Biochemist: The target is a redox-active protein from an unclassified Porphyromonas, or possibly one domain of it. Its sequence is: MASTFFHNASNNWNCAQSVHKSQQELTGLTDDDIELIYRSKGGGRAEGGMCGAIYAASSLINAEHSAQLIETFRQRAGGLTCAELKGKYNRPCSALVDMAQEILLATQATLNEENR

The starting binder is a nanobody: QVQLQESGGGTVQPGGSLKLSCSAAPERIRAALYIGWFRQAPGQEREFVAGIRWRLGTTYYADSVKGRFTISRDNAMNAVYLQMNSVKAEDTAVYYCAAFRGITRIRSEGDVDYWGQGTQVTVSS

In silico complex, binder last:
């Protein structure tokens, strides 16, 4: 589960970094790459205040397909921004990380099956 | 913009073999999740030939080339190869290298992020 990397003792990673770490075998990014690239994408600092978890998940999907993934997250989580999700719905970041990972894996499975 | 460069095209006899290469300058292939080959014969639409997940090595083939063509990668050379064996006249086409940056439908030309310029393969007796 991606939430096992959230605020871990070794790295103290944010939501975006946690999702990307969970996909490390796919991307080949090192831990240093994850630190450098995605440290700034947590805490509402992604484009438009987007939740870092869904921001990271969407970055792994081709633009032709990422909108559907984002919309699925919006419907399940109740919003897309940290302000909406924490302020309005009081959702814990660890749950948002695991939700984003679940949606990403389902999207991957669909696309991988279509590639067969 | 990623610059993909194909090489290895040429004329080959039916039943013969040819190896195509695709490279990117400098590290652009590593940025892609998938690399593939498409081809276009005169008067035809561009069609998928083969693809490979760069990191994991999983391979995909069009039915028309299964058992005859092999796609592979070389991390050290930052390159992808298409080994074409038992070639047929219908394999005559311009072959294009293609790169996909994210998880997608690798068989769809519409999902390709970067194209090479193409290399001609001609199968003739």
């Amino acid at each position: 589960m991606a939430s096992t990397f959230f605020h871990n003792a070794s790295n103290n990673w944010n939501c975006a970094q946690s999702v990307h770490k969970s996909q490390q075998e796919l991307t080949g990014l090192t831990d240093d790459d994850i630190e450098l690239i995605y440290r700034s994408k947590g805490g509402g600092r992604a484009e438009g205040g987007m939740c870092g978890a869904i921001y990271a998940a969407s970055s792994l999907i081709n633009a032709e397909h990422s909108a559907q993934l984002i919309e699925t997250f919006r419907q399940r989580a109740g919003g897309l921004t940290c302000a909406e999700l924490k302020g309005k719905y009081n959702r814990p970041c660890s749950a948002l990380v695991d939700m984003a990972q679940e949606i990403l894996l389902a999207t991957q499975a669909t696309l991988n099956e279509e590639n067969r | 913009q990623v610059q993909l460069q194909e090489s290895g095209g040429g004329t080959v006899q039916p039943g013969g073999s040819l190896k195509l290469s695709c490279s990117a300058a400098p590290e652009r292939i590593r940025a892609a999740l998938y690399i593939g080959w498409f081809r276009q014969a005169p008067g035809q639409e561009r069609e998928f030939v083969a693809g490979i997940r760069w990191r994991l090595g999983t391979t995909y083939y069009a039915d028309s080339v299964k058992g005859r063509f092999t796609i592979s990668r070389d991390n050290a050379m930052n390159a992808v190869y298409l080994q074409m064996n038992s070639v047929k006249a219908e394999d005559t086409a311009v072959y294009y290298c293609a790169a996909f940056r994210g998880i997608t439908r690798i068989r769809s030309e519409g999902d390709v992020d970067y194209w090479g310029q193409g290399t001609q393969v001609t199968v003739s007796s």

Where does it sit?

Structural biologist: On a mostly helical surface, with CDR1 and CDR2 near target Leu26 and Thr27, and CDR3 between target Asn62 and the target's C-terminal end. Numbering runs sequentially along each chain, without an antibody scheme. Every structure and binding change here is a computational prediction, not an observation.

Biochemist: What about Leu33→Phe in the binder's CDR1?

Structural biologist: Leu33 rests against target Leu26 and Thr27. The swap is predicted to impair binding. The mutant cannot be placed reliably, so there are no contacts to explain why.

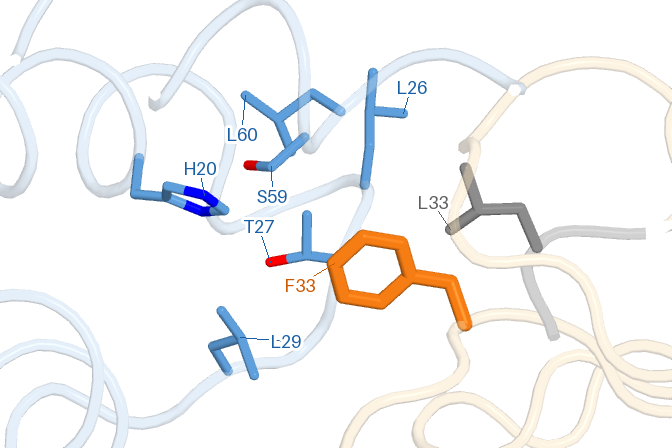
Leu33→Phe near target Leu26, Thr27 and Leu60, with the old side chain gray, the new one orange and target residues blue. The close-ups each come from a single predicted structure, whose polar contacts are dashed; the text follows the consensus of the predictions, so the two can differ.

Biochemist: And Arg55→Ala/Gly110→Ser/Asp111→Met/Asp113→Arg?

Structural biologist: Arg55, in CDR2, hydrogen-bonds to the backbone of target Glu25. In CDR3, Gly110 grazes target Glu64, Asp111 bonds to target Asn62 and His65, and Asp113 also bonds to that asparagine. Predicted binding is much weaker, with no dependable placement. Removing several polar side chains at once may be responsible.

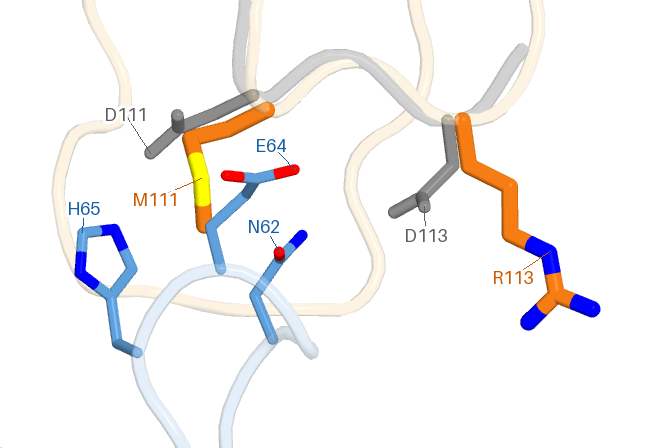
Asp111→Met/Asp113→Arg laid onto the earlier pose, beside target Asn62, Glu64 and His65.

Biochemist: What does Thr104→Val/Asp111→Asn do?

Structural biologist: Thr104, in CDR3, touches target Asn62, and Asp111 bonds to target His65 while lying near the like-charged target Glu64. The pair is disfavored by the calculation, and its geometry is uncertain. Any relief from charge repulsion seems to be outweighed, though either swap could be responsible.

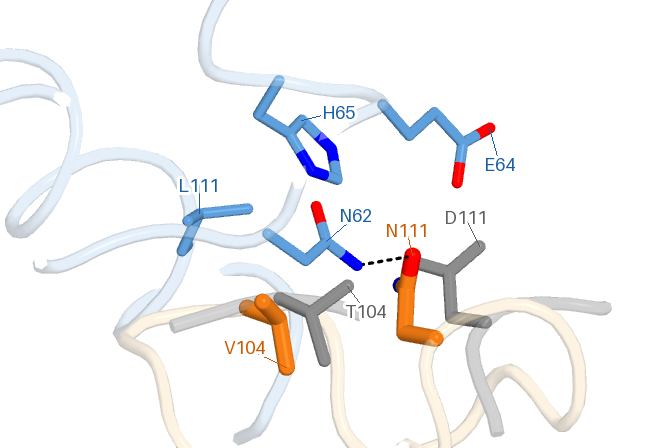
Thr104→Val/Asp111→Asn with target Asn62, Glu64 and His65.

Biochemist: How about Leu56→Ile in CDR2?

Structural biologist: Leu56 only brushes target Glu25. The swap is predicted to be tolerated, without benefit, and is not kept. Isoleucine finds no consistent partner and binder Arg55 loses touch with target Leu26, suggesting that little depends on these contacts.

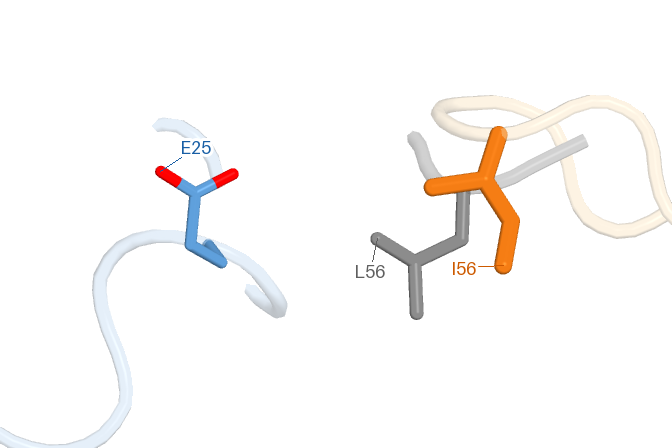
Leu56→Ile beside target Glu25.

Biochemist: And Leu33→Tyr?

Structural biologist: This replaces the leucine lying against target Leu26 and Thr27. It is predicted to be damaging, so the starting design stands. The arrangement is too uncertain to show whether the ring or its hydroxyl is at fault.

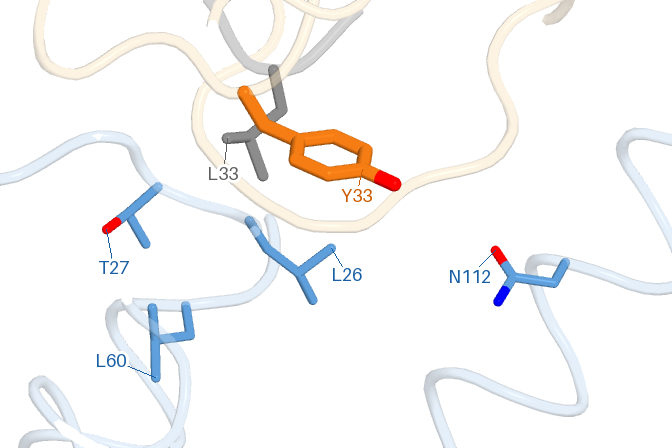
Leu33→Tyr near target Leu26, Thr27 and Leu60.

Biochemist: What happens with Phe100→Ser/Ser108→Ala in CDR3?

Structural biologist: Neither original residue contacts the target consistently. Predicted binding is stronger, and this becomes the best design so far. Ser100 now grazes target Asn62, and Ala108 target Arg116. The binder shifts, bringing its Ile103 against target Gln23 and its Thr104 against target Gln108 and Leu111, while giving up some contact with target Leu26 and Ile61. Removing the bulky ring may let the loop settle differently, but neither swap is tested alone.

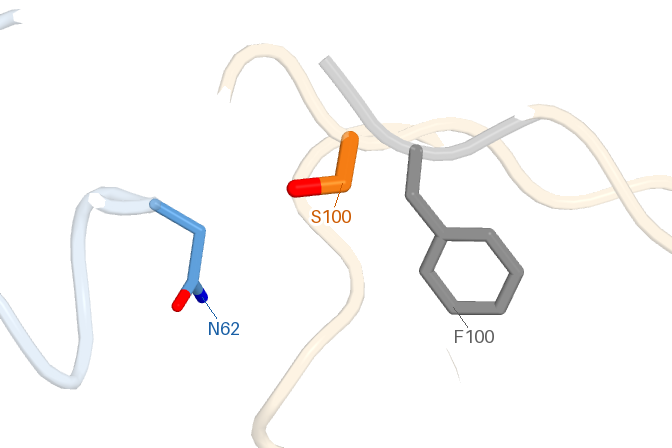
Phe100→Ser beside target Asn62.

Biochemist: On that background, what about Leu33→Ile/Ile103→Met/Gly110→Phe/Asp111→Tyr?

Structural biologist: Leu33 touches target Thr27, and Ile103 nestles among target Leu26, Leu60 and Leu104. The Gly110 backbone bonds to target Asn62 and His65, and Asp111 now forms a salt bridge with target Arg116. The calculation strongly disfavors this mutant and gives no trustworthy complex. Lost charge pairing and added bulk are both plausible causes.

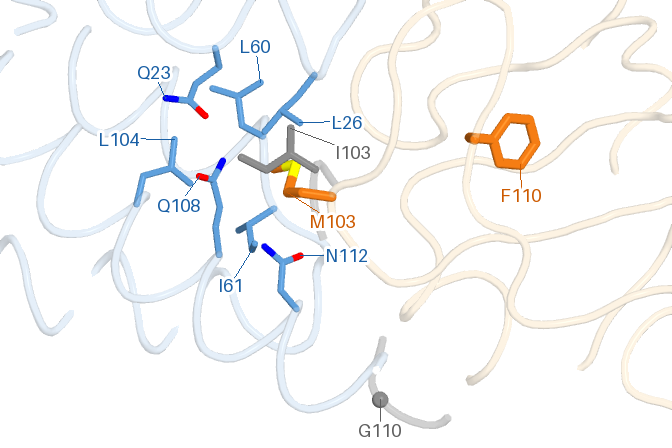
Ile103→Met/Gly110→Phe with target Gln23, Leu26, Leu60 and Gln108.

Biochemist: And Arg101→Asn on its own?

Structural biologist: This CDR3 arginine lies against target Asn62. The swap is predicted to impair binding severely, leaving the binder's position unresolved. Asparagine is shorter and neutral, so the arginine's reach or charge probably matters.

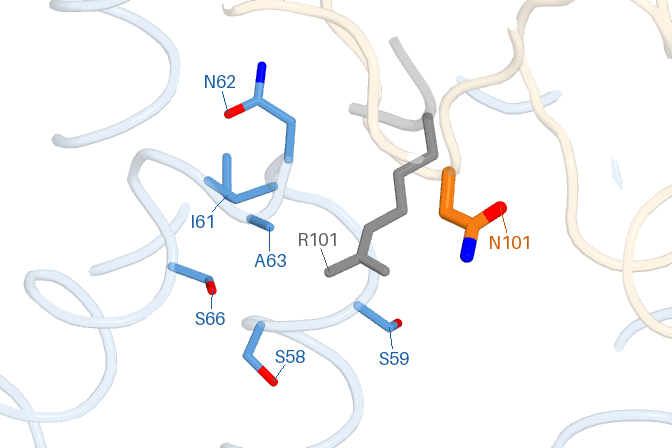
Arg101→Asn near target Ser58, Ile61, Asn62 and Ser66.

Biochemist: What of Arg28→Ile/Ala32→Val/Arg107→Leu/Gly110→Ser?

Structural biologist: Arg28 and Ala32, in CDR1, have no lasting target contact. Arg107 skims target Arg116, and the Gly110 backbone bonds to target Asn62 and His65. The combination is predicted to be advantageous, and all four swaps carry forward. Ile28 and Val32 stay off the interface, Leu107 brushes target Leu111 and Arg116, and Ser110 keeps the backbone bonds. Binder Leu56 gains contact with target Leu26, and binder Asp111 a backbone bond to target Asn62. Removing a positive charge near target Arg116 may help, though the credit cannot be divided.

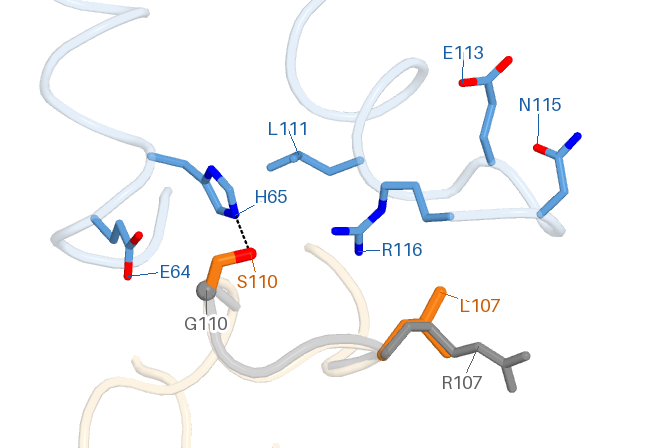
Arg107→Leu/Gly110→Ser with target His65, Leu111 and Arg116.

Biochemist: How does Arg55→Tyr/Thr104→Pro fare?

Structural biologist: Arg55 sits against target Gly28, and Thr104 against target Gln108 and Leu111. Predicted binding is far weaker, and no reliable arrangement emerges. Proline could distort the CDR3 backbone, or tyrosine could fit poorly where a flexible side chain lies.

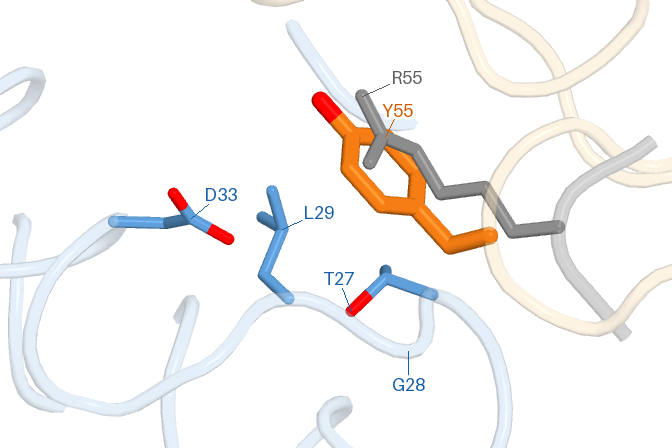
Arg55→Tyr near target Thr27, Gly28, Leu29 and Asp33.

Biochemist: And Tyr34→Asn?

Structural biologist: Tyr34, in CDR1, has no stable contact with the target. The swap is predicted to improve binding and joins the best design so far. Asn34 has no target partner either, but binder Arg55 gains contact with target Thr27. The effect is presumably indirect, perhaps through how the loops sit.

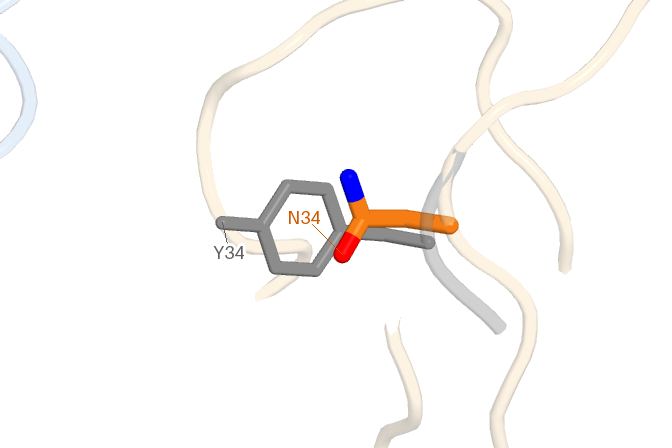
Tyr34→Asn, with no target residue close enough to draw.

Biochemist: What about Asp111→Tyr alone?

Structural biologist: Asp111 hydrogen-bonds to target Asn62 and His65 and pairs with target Arg116. The swap is predicted to be damaging. Tyrosine lies against target His65 and Leu111 and bonds to target Asn115, but the salt bridge disappears, as do the bonds from binder Ser110 to target His65. The new contacts apparently cannot replace that polar network.

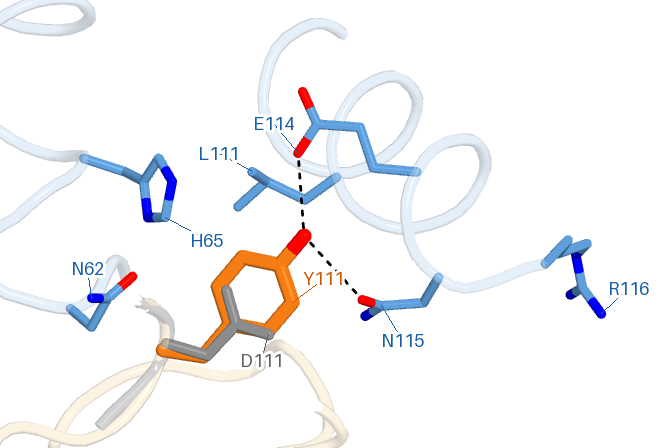
Asp111→Tyr among target His65, Leu111, Asn115 and Arg116.

Biochemist: And Gly102→Arg in CDR3?

Structural biologist: Gly102 lightly touches target Leu60, Ile61 and Asn62. This mutant is heavily disfavored by the calculation. The binder adopts a different pose, in which Arg102 has no steady partner. There is probably no room for a long side chain where the backbones approach so closely.

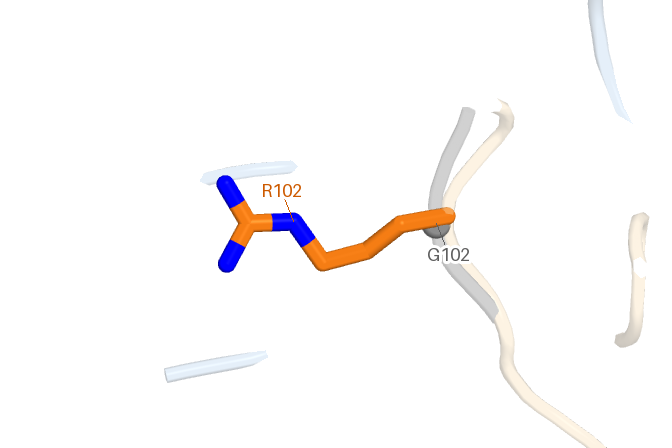
Gly102→Arg with the old binder laid onto the new pose and no target residue close enough to draw.

Biochemist: What does Ile103→Gln do next door?

Structural biologist: Ile103 contacts target Gln23, Leu26, Leu60 and Gln108, and its backbone bonds to that of target Leu60. Predicted binding is much weaker. The pose changes, and of those partners glutamine keeps only target Gln108. A polar amide seems ill suited to this leucine-lined patch.

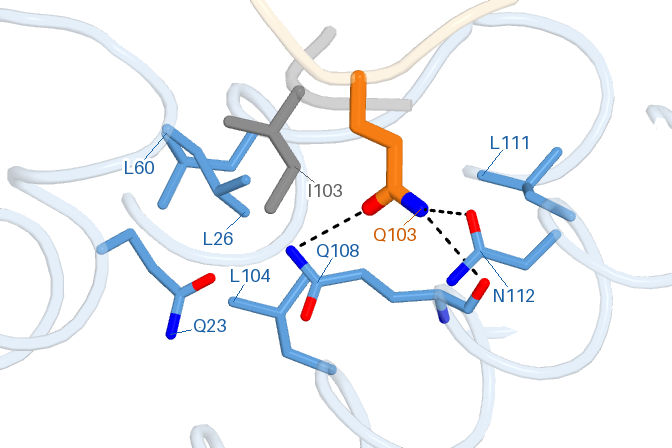
Ile103→Gln with target Gln23, Leu26, Leu60 and Gln108.

Biochemist: How about Leu33→Trp/Ser100→Pro/Asp111→Gly/Val112→Leu?

Structural biologist: Leu33 meets target Thr27, Ser100 and Val112 graze target Asn62, and Asp111 holds target His65 and Arg116. The set is predicted to be very damaging. Tryptophan reaches target His20, Thr27, Leu29 and Leu60, but Pro100 and Leu112 lack steady contacts, Gly111 loses the aspartate's bonds, and binder Arg101 no longer lies against target Asn62 and Ala63. The CDR3 losses likely outweigh the added CDR1 contact.

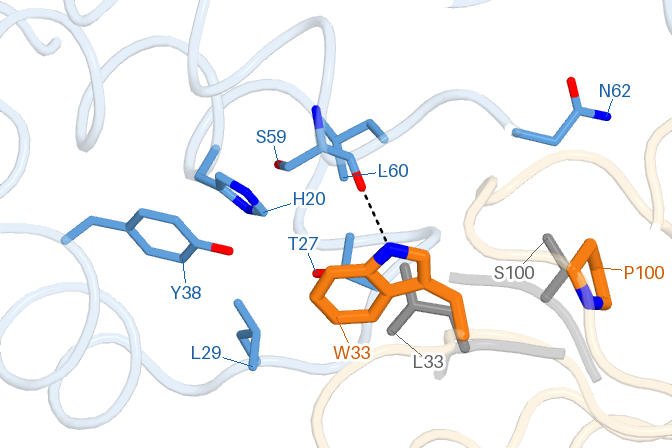
Leu33→Trp/Ser100→Pro with target His20, Thr27, Leu60 and Asn62.

Biochemist: And Leu33→Phe/Arg55→Lys?

Structural biologist: Leu33 touches target Thr27, while Arg55 by now runs along target Thr27, Gly28 and Leu29 and forms a salt bridge with target Asp33. Predicted binding is essentially unchanged, and the pair is not adopted. Phenylalanine adds contact with target Leu29 and Leu60, while lysine loses target Thr27 and the salt bridge, so the effects may cancel. Since Leu33→Phe alone is disfavored in the starting design, its effect seems to depend on context.

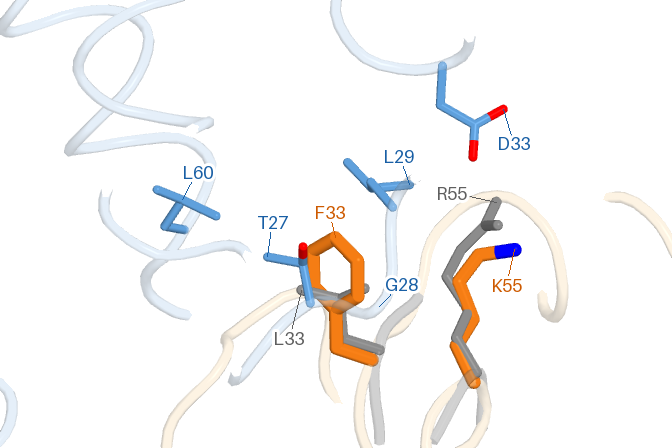
Leu33→Phe/Arg55→Lys near target Thr27, Leu29, Asp33 and Leu60.

Biochemist: What happens with Arg53→Lys/Ser100→Tyr?

Structural biologist: Arg53, in CDR2, just reaches target Leu26, as Ser100 does target Asn62. The pair is predicted to impair binding greatly, with no credible placement. Restoring a ring at binder position 100 might crowd CDR3, but the lysine could contribute too.

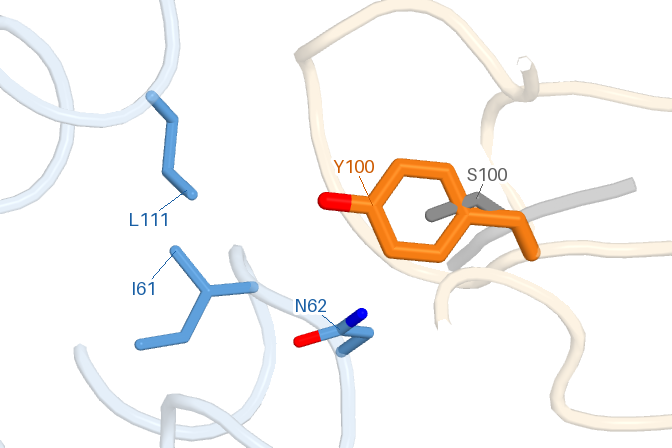
Ser100→Tyr near target Ile61, Asn62 and Leu111.

Biochemist: And Leu56→Pro/Arg101→Phe/Ile103→Ala/Thr104→Phe?

Structural biologist: Leu56 rests on target Leu26 and Gly28. Arg101 bonds to target Ser66 and the backbone of target Ser58 and Ile61. Ile103 sits against target Leu26 and Leu60, and Thr104 against target Gln108 and Leu111. The calculation strongly disfavors this mutant and leaves its structure uncertain. It probably sacrifices hydrogen bonding and hydrophobic fit together.

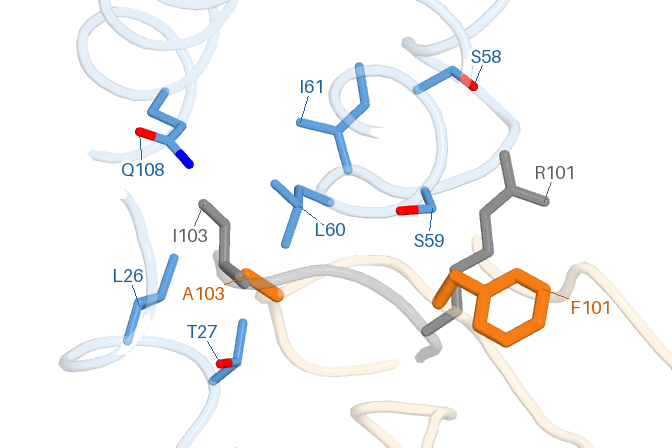
Arg101→Phe/Ile103→Ala with target Leu26, Ser58, Leu60 and Ile61.

Biochemist: Which design comes out best overall?

Structural biologist: The one carrying Arg28→Ile/Ala32→Val/Tyr34→Asn/Phe100→Ser/Arg107→Leu/Ser108→Ala/Gly110→Ser. Its predicted binding is much stronger than the starting design's, and its interface is modelled with confidence. Its sequence is: QVQLQESGGGTVQPGGSLKLSCSAAPEIIRAVLNIGWFRQAPGQEREFVAGIRWRLGTTYYADSVKGRFTISRDNAMNAVYLQMNSVKAEDTAVYYCAASRGITRILAESDVDYWGQGTQVTVSS

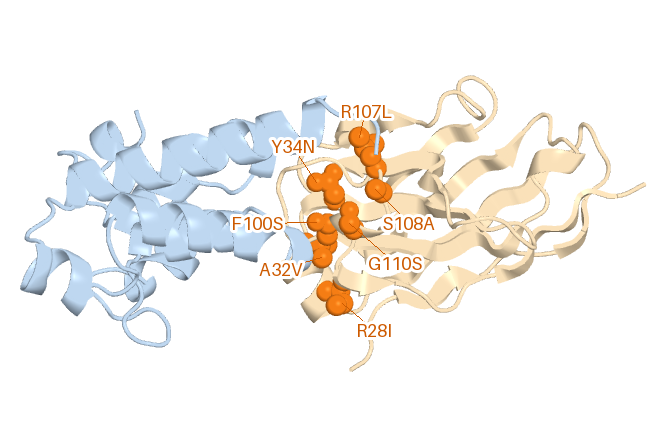
The whole final complex, target pale blue and binder pale orange, with side chains that differ from the start as orange spheres.

Biochemist: So what does this target want from a binder?

Structural biologist: The predictions favor a CDR3 with a hydrophobic anchor flanked by polar contacts. Binder Ile103 supplies the nonpolar side chain for target Leu26 and Leu60, with a compact Thr104 against target Gln108 and Leu111. Binder Arg101 provides a long hydrogen-bond donor reaching target Ser58, Ile61 and Ser66. Binder Ser110 and Asp111 bond to target Asn62 and His65, and the acid also pairs with target Arg116.

Alongside, binder Leu33, Arg55 and Leu56 cover the target stretch from Leu26 to Leu29, with the arginine meeting target Asp33. This edge appears somewhat more adaptable. The favored mutants keep the main contact side chains and alter their surroundings, including smaller residues at binder positions 34 and 100.

The predictions argue against bulk at binder position 102, a polar amide at 103, a short neutral residue at 101, or giving up the acid at 111. Extra contacts from a large aromatic ring are not expected to pay for a broken polar network.